Interviewer: The starting design is a nanobody against a TetR family transcriptional regulator from Mycobacterium.

The target sequence is: MSNVLDAISTEHRPVIEQELENRNPALFDELRRTEKPTNEQSDAVIDLLSDALMKTFGPDWVPNDYGLKIERAIDAYLETWPIYR

The starting nanobody is: EVQLLESGGGEVQPGGSLRLSCAASGFAIEHYSMSWYRQAPGKQREWVSTINILGMTNYAESVKGRFTISRDNAKNTLYLQMSSLRAEDTAVYYCARHKSVLSLDGTEDDVDVWGQGTLVTVKP

A model of the two together, with the target as the first chain:
């Protein structure tokens, strides 16, 4: 059985897993046991990644290399798991 | 299905104000970069303003100080508040979603969803 994180490309999965483990390990456990995320779970992932991304900005309002990885991971998550409104 | 639907266009006198709305469906606007573009008759479409996932905003030089981009995440709606309108602001205004969540530079290269447009006419 493929979980929510298994569907995300292997290039972008590690940064998502790292931020989940650091910031919301309970959500990480939920997503590993689930085939498809709820809108609420996906909102929480994107909010968590956006917060992490904000912290990578320097004084020139450009993210560092890690921030670029987070941005690409947000893109990859949303391509894999659209959030419907 | 992902859709953008603009409204709020109309006729206005020079110096007047107008607020455009862009109702989004099928996705959460707060998770993307969202832009306004405009196209006057016989001209190329030009970028007006962008707000990104982090809430950072940017504006074309021609509209700075007169236009304000904003969003209401609870209503899933993007806005453009226009004031001090001039004849050169007459155009069809388009709402757009960017694929890149941090886009702020006005490139159309990563736009993946366009609205149908709403006409703003500033009387001479």
């Amino acid at each position: 059985m493929s979980n929510v994180l298994d569907a995300i490309s292997t290039e972008h999965r590690p940064v998502i897993e790292q931020e989940l483990e650091n910031r919301n390990p309970a959500l990480f456990d939920e997503l590993r046991r689930t085939e498809k995320p709820t809108n609420e779970q996906s909102d929480a992932v994107i909010d968590l990644l956006s917060d992490a991304l904000m912290k990578t900005f320097g004084p020139d309002w450009v993210p560092n290399d890690y921030g670029l990885k987070i941005e690409r991971a947000i893109d990859a998550y949303l391509e894999t798991w659209p959030i419907y409104r | 299905e992902v859709q953008l639907l603009e409204s709020g266009g109309g006729e206005v006198q020079p110096g007047g104000s107008l607020r455009l709305s862009c109702a989004a469906s099928g996705f959460a606007i707060e998770h993307y970069s969202m832009s306004w573009y405009r196209q006057a008759p016989g001209k190329q479409r030009e970028w007006v303003s962008t707000i990104n996932i982090l809430g950072m905003t940017n504006y074309a030089e021609s509209v700075k100080g007169r236009f304000t981009i904003s969003r209401d995440n609870a209503k899933n709606t993007l806005y453009l508040q226009m004031s001090s309108l001039r004849a050169e602001d007459t155009a069809v205004y388009y709402c757009a979603r960017h694929k890149s969540v941090l886009s702020l530079d006005g490139t159309e290269d990563d736009v993946d969803v366009w609205g149908q447009g709403t006409l703003v006419t500033v009387k001479p």

How does it sit?

Designer: Every structure and outcome here is a prediction, with no experimental measurement behind it. Numbering runs sequentially along each chain, without an antibody scheme. CDR1 lies against target D43, I46, L78 and R85, with binder E30 forming a salt bridge to that arginine. In CDR2, L54 rests on target S50, L53, M54 and F57. In CDR3, S100, V101 and L102 together meet target L53, F57, E71 and I74.

Interviewer: What's the effect of the binder substitution Y32P?

Designer: Negative, by prediction. The CDR1 tyrosine leans on target L78, whereas proline finds no steady partner, although binder A28 gains contact with target I83. Proline's rigid backbone may also suit the loop poorly.

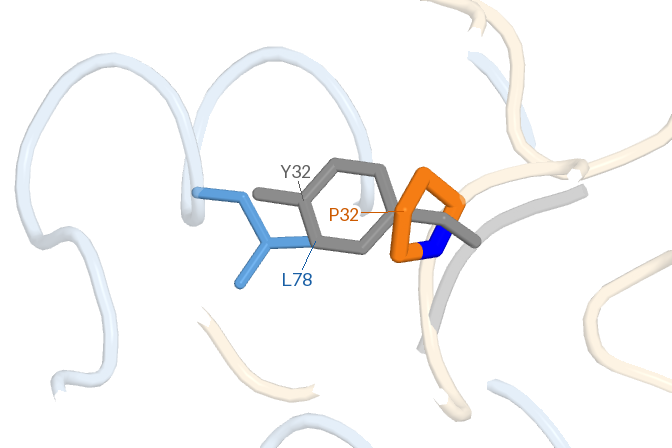
Y32P beside target L78, with the old side chain gray, the new one orange and the target blue. Each close-up shows one of several predicted models, with close polar atoms joined by dashes; the description keeps to bonds found in a majority of the models.

Interviewer: Does T57I make the binder less sticky?

Designer: No, it's predicted to be stickier, and it becomes the current lead. Neither side chain at this CDR2 position touches the target steadily, so the contacts don't explain the gain.

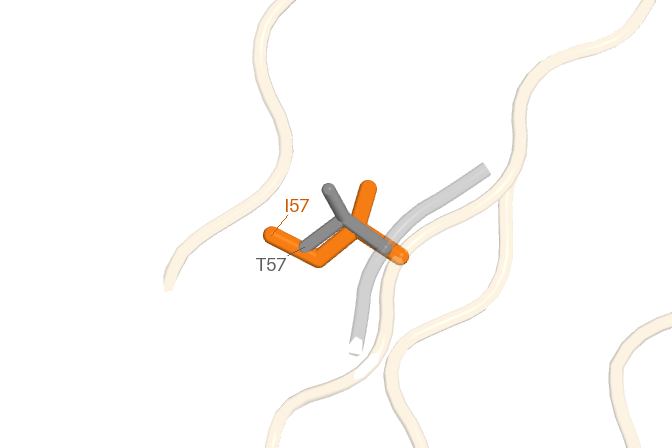
T57I, with no target residue near enough to draw.

Interviewer: How does H31R fare against the current lead?

Designer: Better in the model, and it's carried forward. Histidine in CDR1 rests on target I46. Arginine keeps that contact, forms salt bridges with target D43 and D47, and hydrogen-bonds to the D43 backbone. Pairing with those acids probably outweighs sitting near the positive target R85, which loses its backbone hydrogen bond to binder G26.

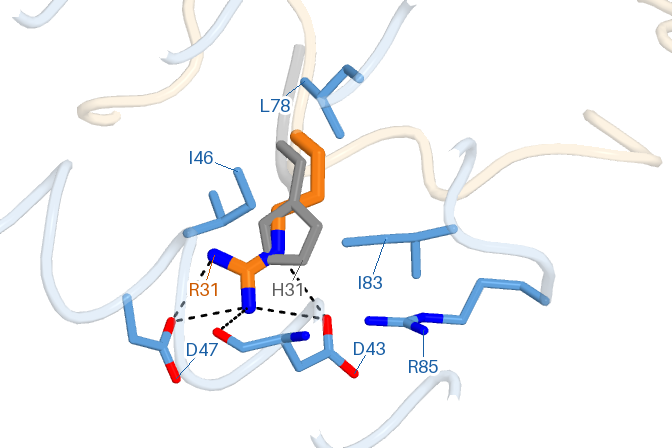
H31R with target D43, I46, D47 and R85.

Interviewer: What effect does R31Y have?

Designer: A negative one on predicted binding. Tyrosine hydrogen-bonds to target D43 and D47 and lies against target I46 and I83, and contacts appear elsewhere too. But it is neutral, and those gains apparently can't replace the salt bridges.

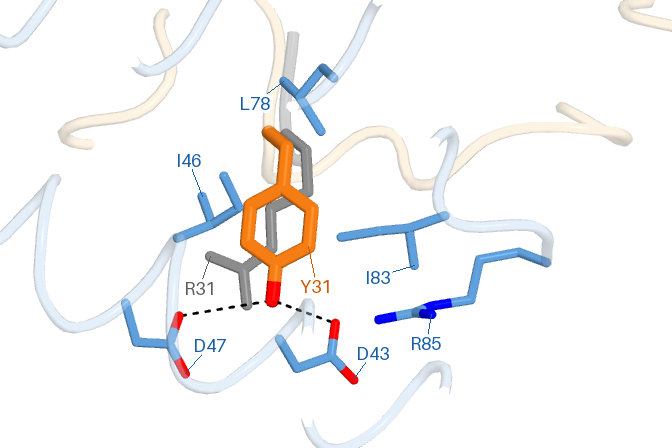
R31Y with target D43, I46, D47 and I83.

Interviewer: Is the binder less sticky with I53L?

Designer: No, about equally sticky, as modelled. In CDR2, isoleucine grazes target I46, S50 and I74, while leucine settles against I74. The closer fit brings no clear benefit, so the current lead keeps isoleucine.

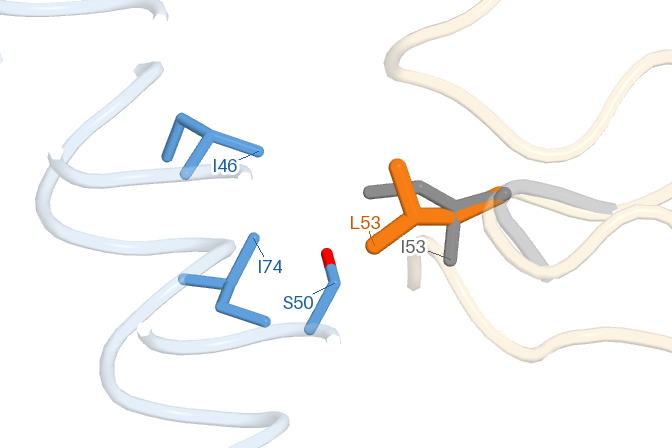
I53L with target I46, S50 and I74.

Interviewer: How does L102T compare?

Designer: It's predicted to fare worse. The CDR3 leucine covers target L53, F57 and E71. Threonine keeps only E71, adding a hydrogen bond, and is probably too short and polar to cover the hydrophobic pair.

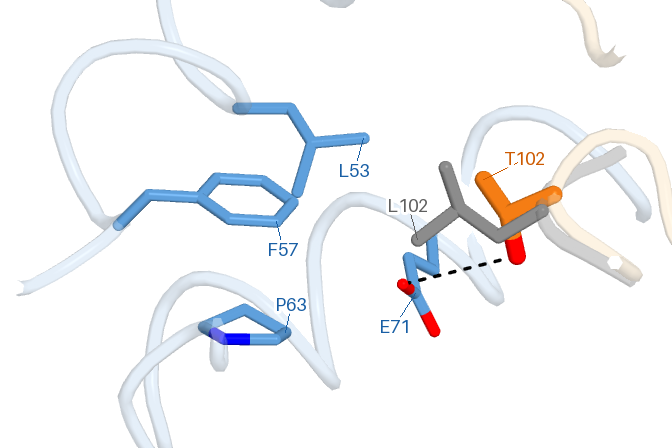
L102T with target L53, F57 and E71.

Interviewer: And the effect of R31N?

Designer: Strongly negative, in the prediction. Asparagine still touches target I46, but the links to target D43 and D47 vanish. It lacks arginine's reach and charge, and a new contact between binder M56 and target W61 doesn't appear to compensate.

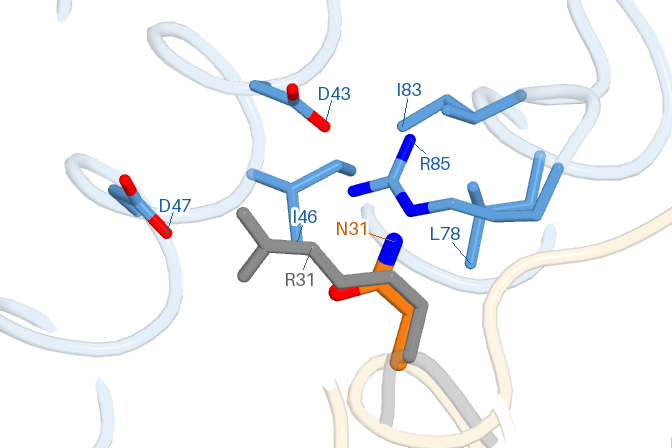
R31N with target D43, I46 and D47.

Interviewer: Does R31E loosen the binder's hold?

Designer: Yes, computed binding is far worse. No reliable bound arrangement emerges, so I can't describe new contacts. A likely cause is repulsion, since glutamate puts a negative charge where arginine pairs with target D43 and D47.

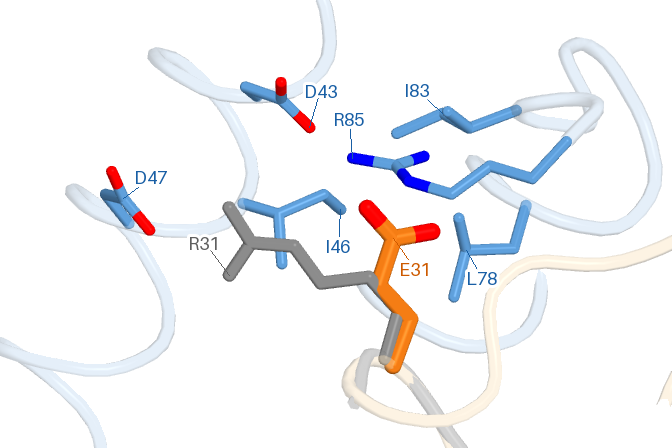
R31E with target D43, I46 and D47.

Interviewer: How does A28Q fare?

Designer: Far worse, by prediction. This CDR1 alanine nestles against target R85 and shares a backbone hydrogen bond with target I83. Glutamine touches both but loses the bond, and target R85 also loses its salt bridge with binder E30 and its contact with framework N76. The larger side chain may crowd the target's tail.

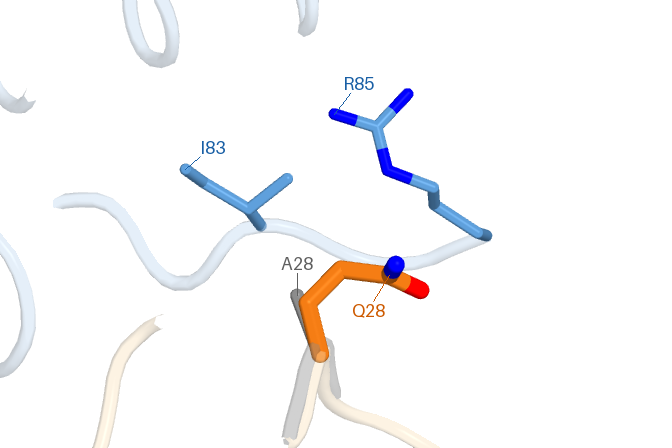
A28Q with target I83 and R85.

Interviewer: What does S100R do to binding?

Designer: Neutral is the prediction, so serine stays. In CDR3 it hydrogen-bonds to target E71, while arginine only brushes target E71 and D75. Simply putting a positive charge near acids doesn't ensure a salt bridge.

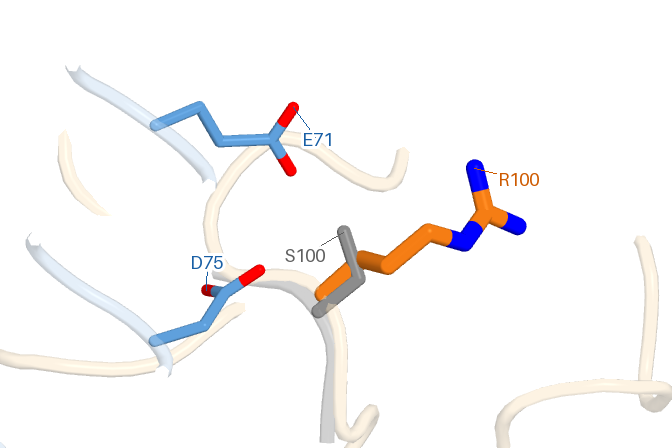
S100R with target E71 and D75.

Interviewer: Do R31H, I57T, S100G and L102M together make the binder less sticky?

Designer: Yes, less sticky in the model. Histidine gives up the salt bridges to target D43 and D47, glycine loses the hydrogen bond to target E71, and methionine keeps target L53 and E71 but not F57. Binder position 57 still has no steady contact. Undoing both earlier gains probably matters, but I can't apportion the loss.

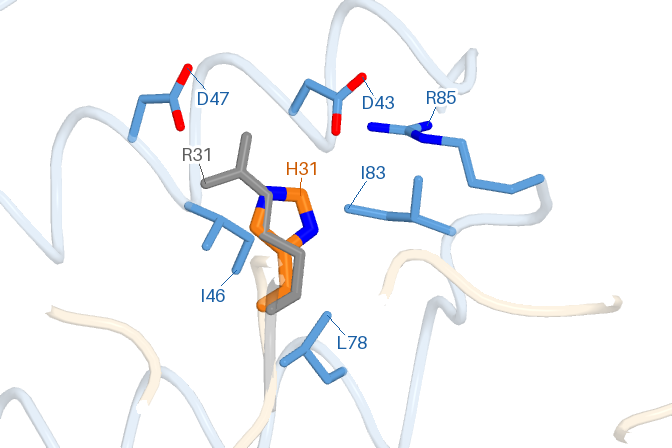
R31H with target D43, I46, D47 and L78.

Interviewer: How does the combination of F27R, R31K, I53V and S100T fare?

Designer: It's predicted to fare much worse. Binder R27 lies against target P82 and Y84, where phenylalanine only skims the tail. Valine just grazes target S50, and threonine loses the hydrogen bond to target E71. Lysine retains both salt bridges but lacks arginine's bond to the target D43 backbone. No single culprit is isolated, though keeping that charge isn't enough to protect this combination.

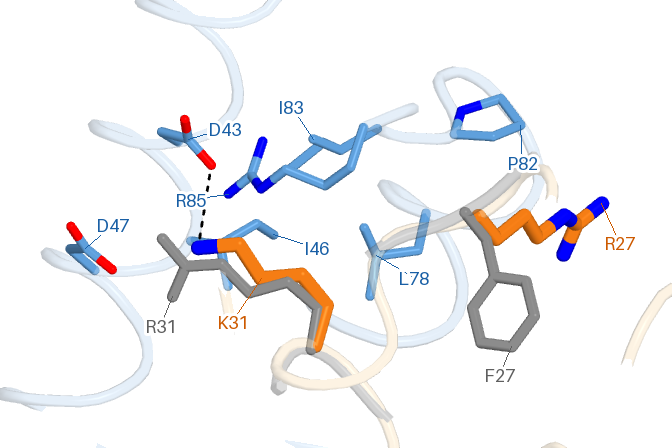
R31K and F27R with target D43, D47, P82 and I83.

Interviewer: What's the joint effect of A28M, R31E, Y32L and V101G?

Designer: Strongly negative, as computed, with no trustworthy placement on the target. In the current lead, these positions engage target I83, D43, D47, L78, I74 and D75, among others. R31E alone has a similar result, so this trial says little about the other substitutions.

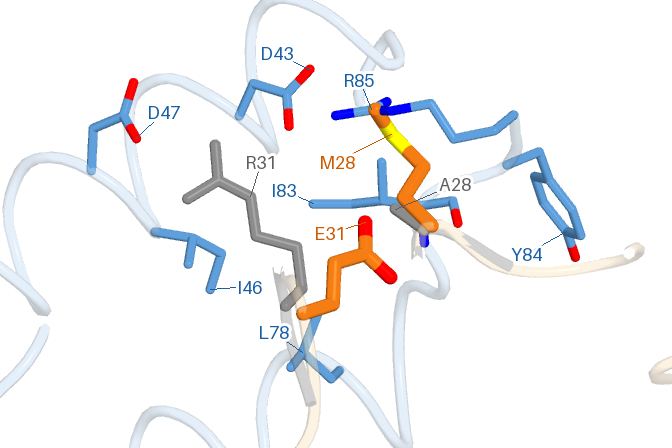
R31E and A28M, laid onto the earlier design's pose, with target D43, D47, I83 and R85.

Interviewer: Is the binder less sticky with E30R, R31Y, I53L and L102M?

Designer: Yes, it's expected to be. Binder position 30 trades a salt bridge with target R85 for one with target D47, while tyrosine forfeits those of binder R31. Leucine meets target I74, and methionine loses target F57. The result resembles R31Y alone, so an arginine next door doesn't rescue this set.

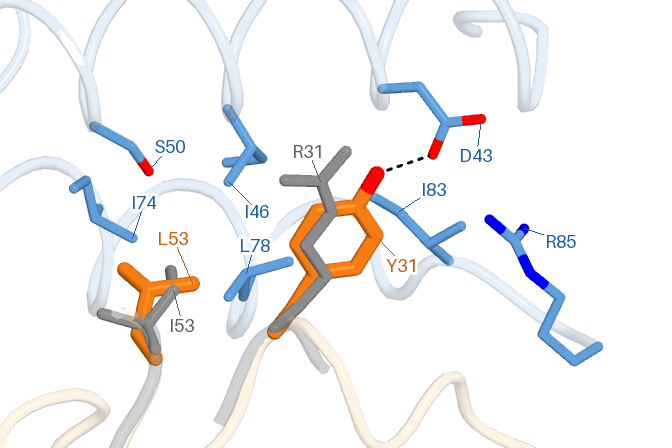
R31Y and I53L with target D43, I46, I74 and I83.

Interviewer: How do R31H, Y32R, I57T and S100R fare together?

Designer: Worse, the prediction says. Binder R100 forms a salt bridge with target E71 this time, and binder R32 keeps tyrosine's contact with target L78. Histidine hydrogen-bonds to target D47 but makes no salt bridges, and threonine has no steady partner. Again both earlier gains are reversed, and arginines elsewhere apparently don't make up for it.

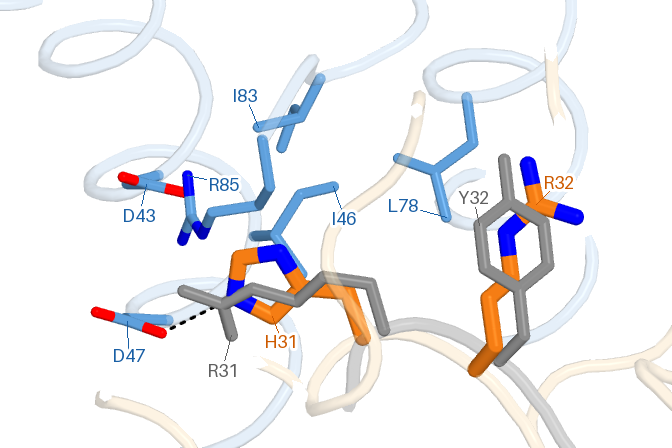
R31H and Y32R with target D43, D47 and L78.

Interviewer: What's the effect of I29V, Y32E, I53L and T107D?

Designer: Positive for predicted binding, and all four enter the current lead. Leucine sits against target I74, but glutamate only skims target L78, and binder S100 loses its hydrogen bond to target E71. Binder positions 29 and 107 have no steady contact before or after. Since I53L alone is about neutral, the contacts leave this gain unexplained.

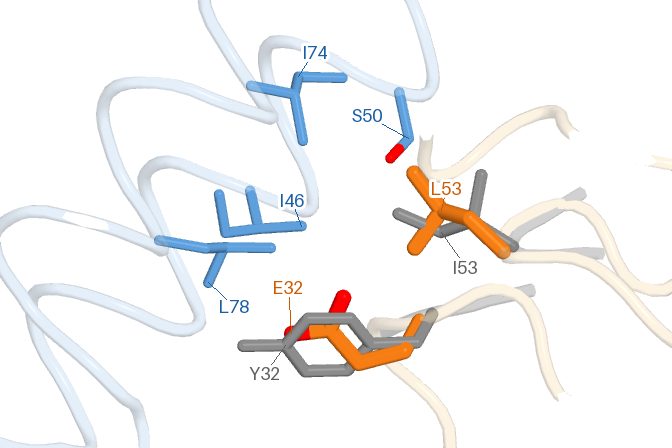
I53L and Y32E with target I46, S50, I74 and L78.

Interviewer: Does S100T make that design less sticky?

Designer: No, it's modelled as about equally sticky, and serine stays. Both small polar side chains make only glancing contact with target E71 and D75.

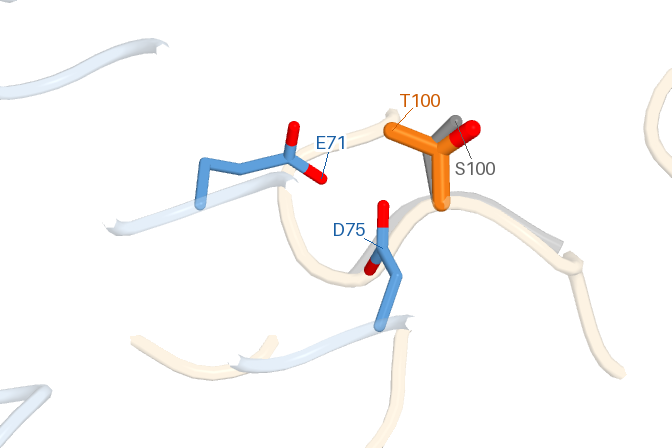
S100T with target E71 and D75.

Interviewer: Which design comes out best overall?

Designer: The one carrying I29V, H31R, Y32E, I53L, T57I and T107D. Its predicted binding is far better than the starting design's, and its interface is modelled with confidence.

Its sequence is: EVQLLESGGGEVQPGGSLRLSCAASGFAVERESMSWYRQAPGKQREWVSTINLLGMINYAESVKGRFTISRDNAKNTLYLQMSSLRAEDTAVYYCARHKSVLSLDGDEDDVDVWGQGTLVTVKP

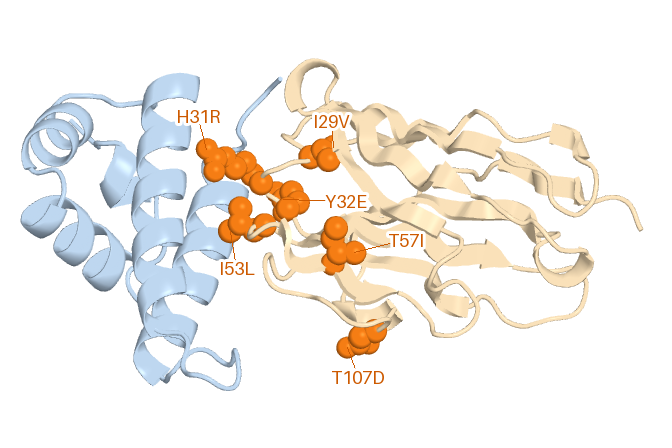
The final complex, with the target pale blue, the binder pale orange and the side chains that differ from the start as orange spheres.

Interviewer: So what does this target want from a binder?

Designer: Most clearly, the predictions favor arginine at binder position 31, reaching target D43 and D47 while resting on target I46. They favor small alanine at binder position 28, beside target I83 and R85, with binder E30 and N76 also holding R85. The hydrophobic contacts come from binder L53 and V101 on target I74, binder L54 on target L53, M54 and F57, and binder L102 on target L53, though no trial varies binder L54. Isoleucine at binder position 57 is favored for no visible reason, and position 100 tolerates serine, threonine or arginine.

On the binder, the predictions argue against neutral or acidic replacements for R31, a larger residue such as glutamine at 28, proline at 32, and a short polar side chain at 102.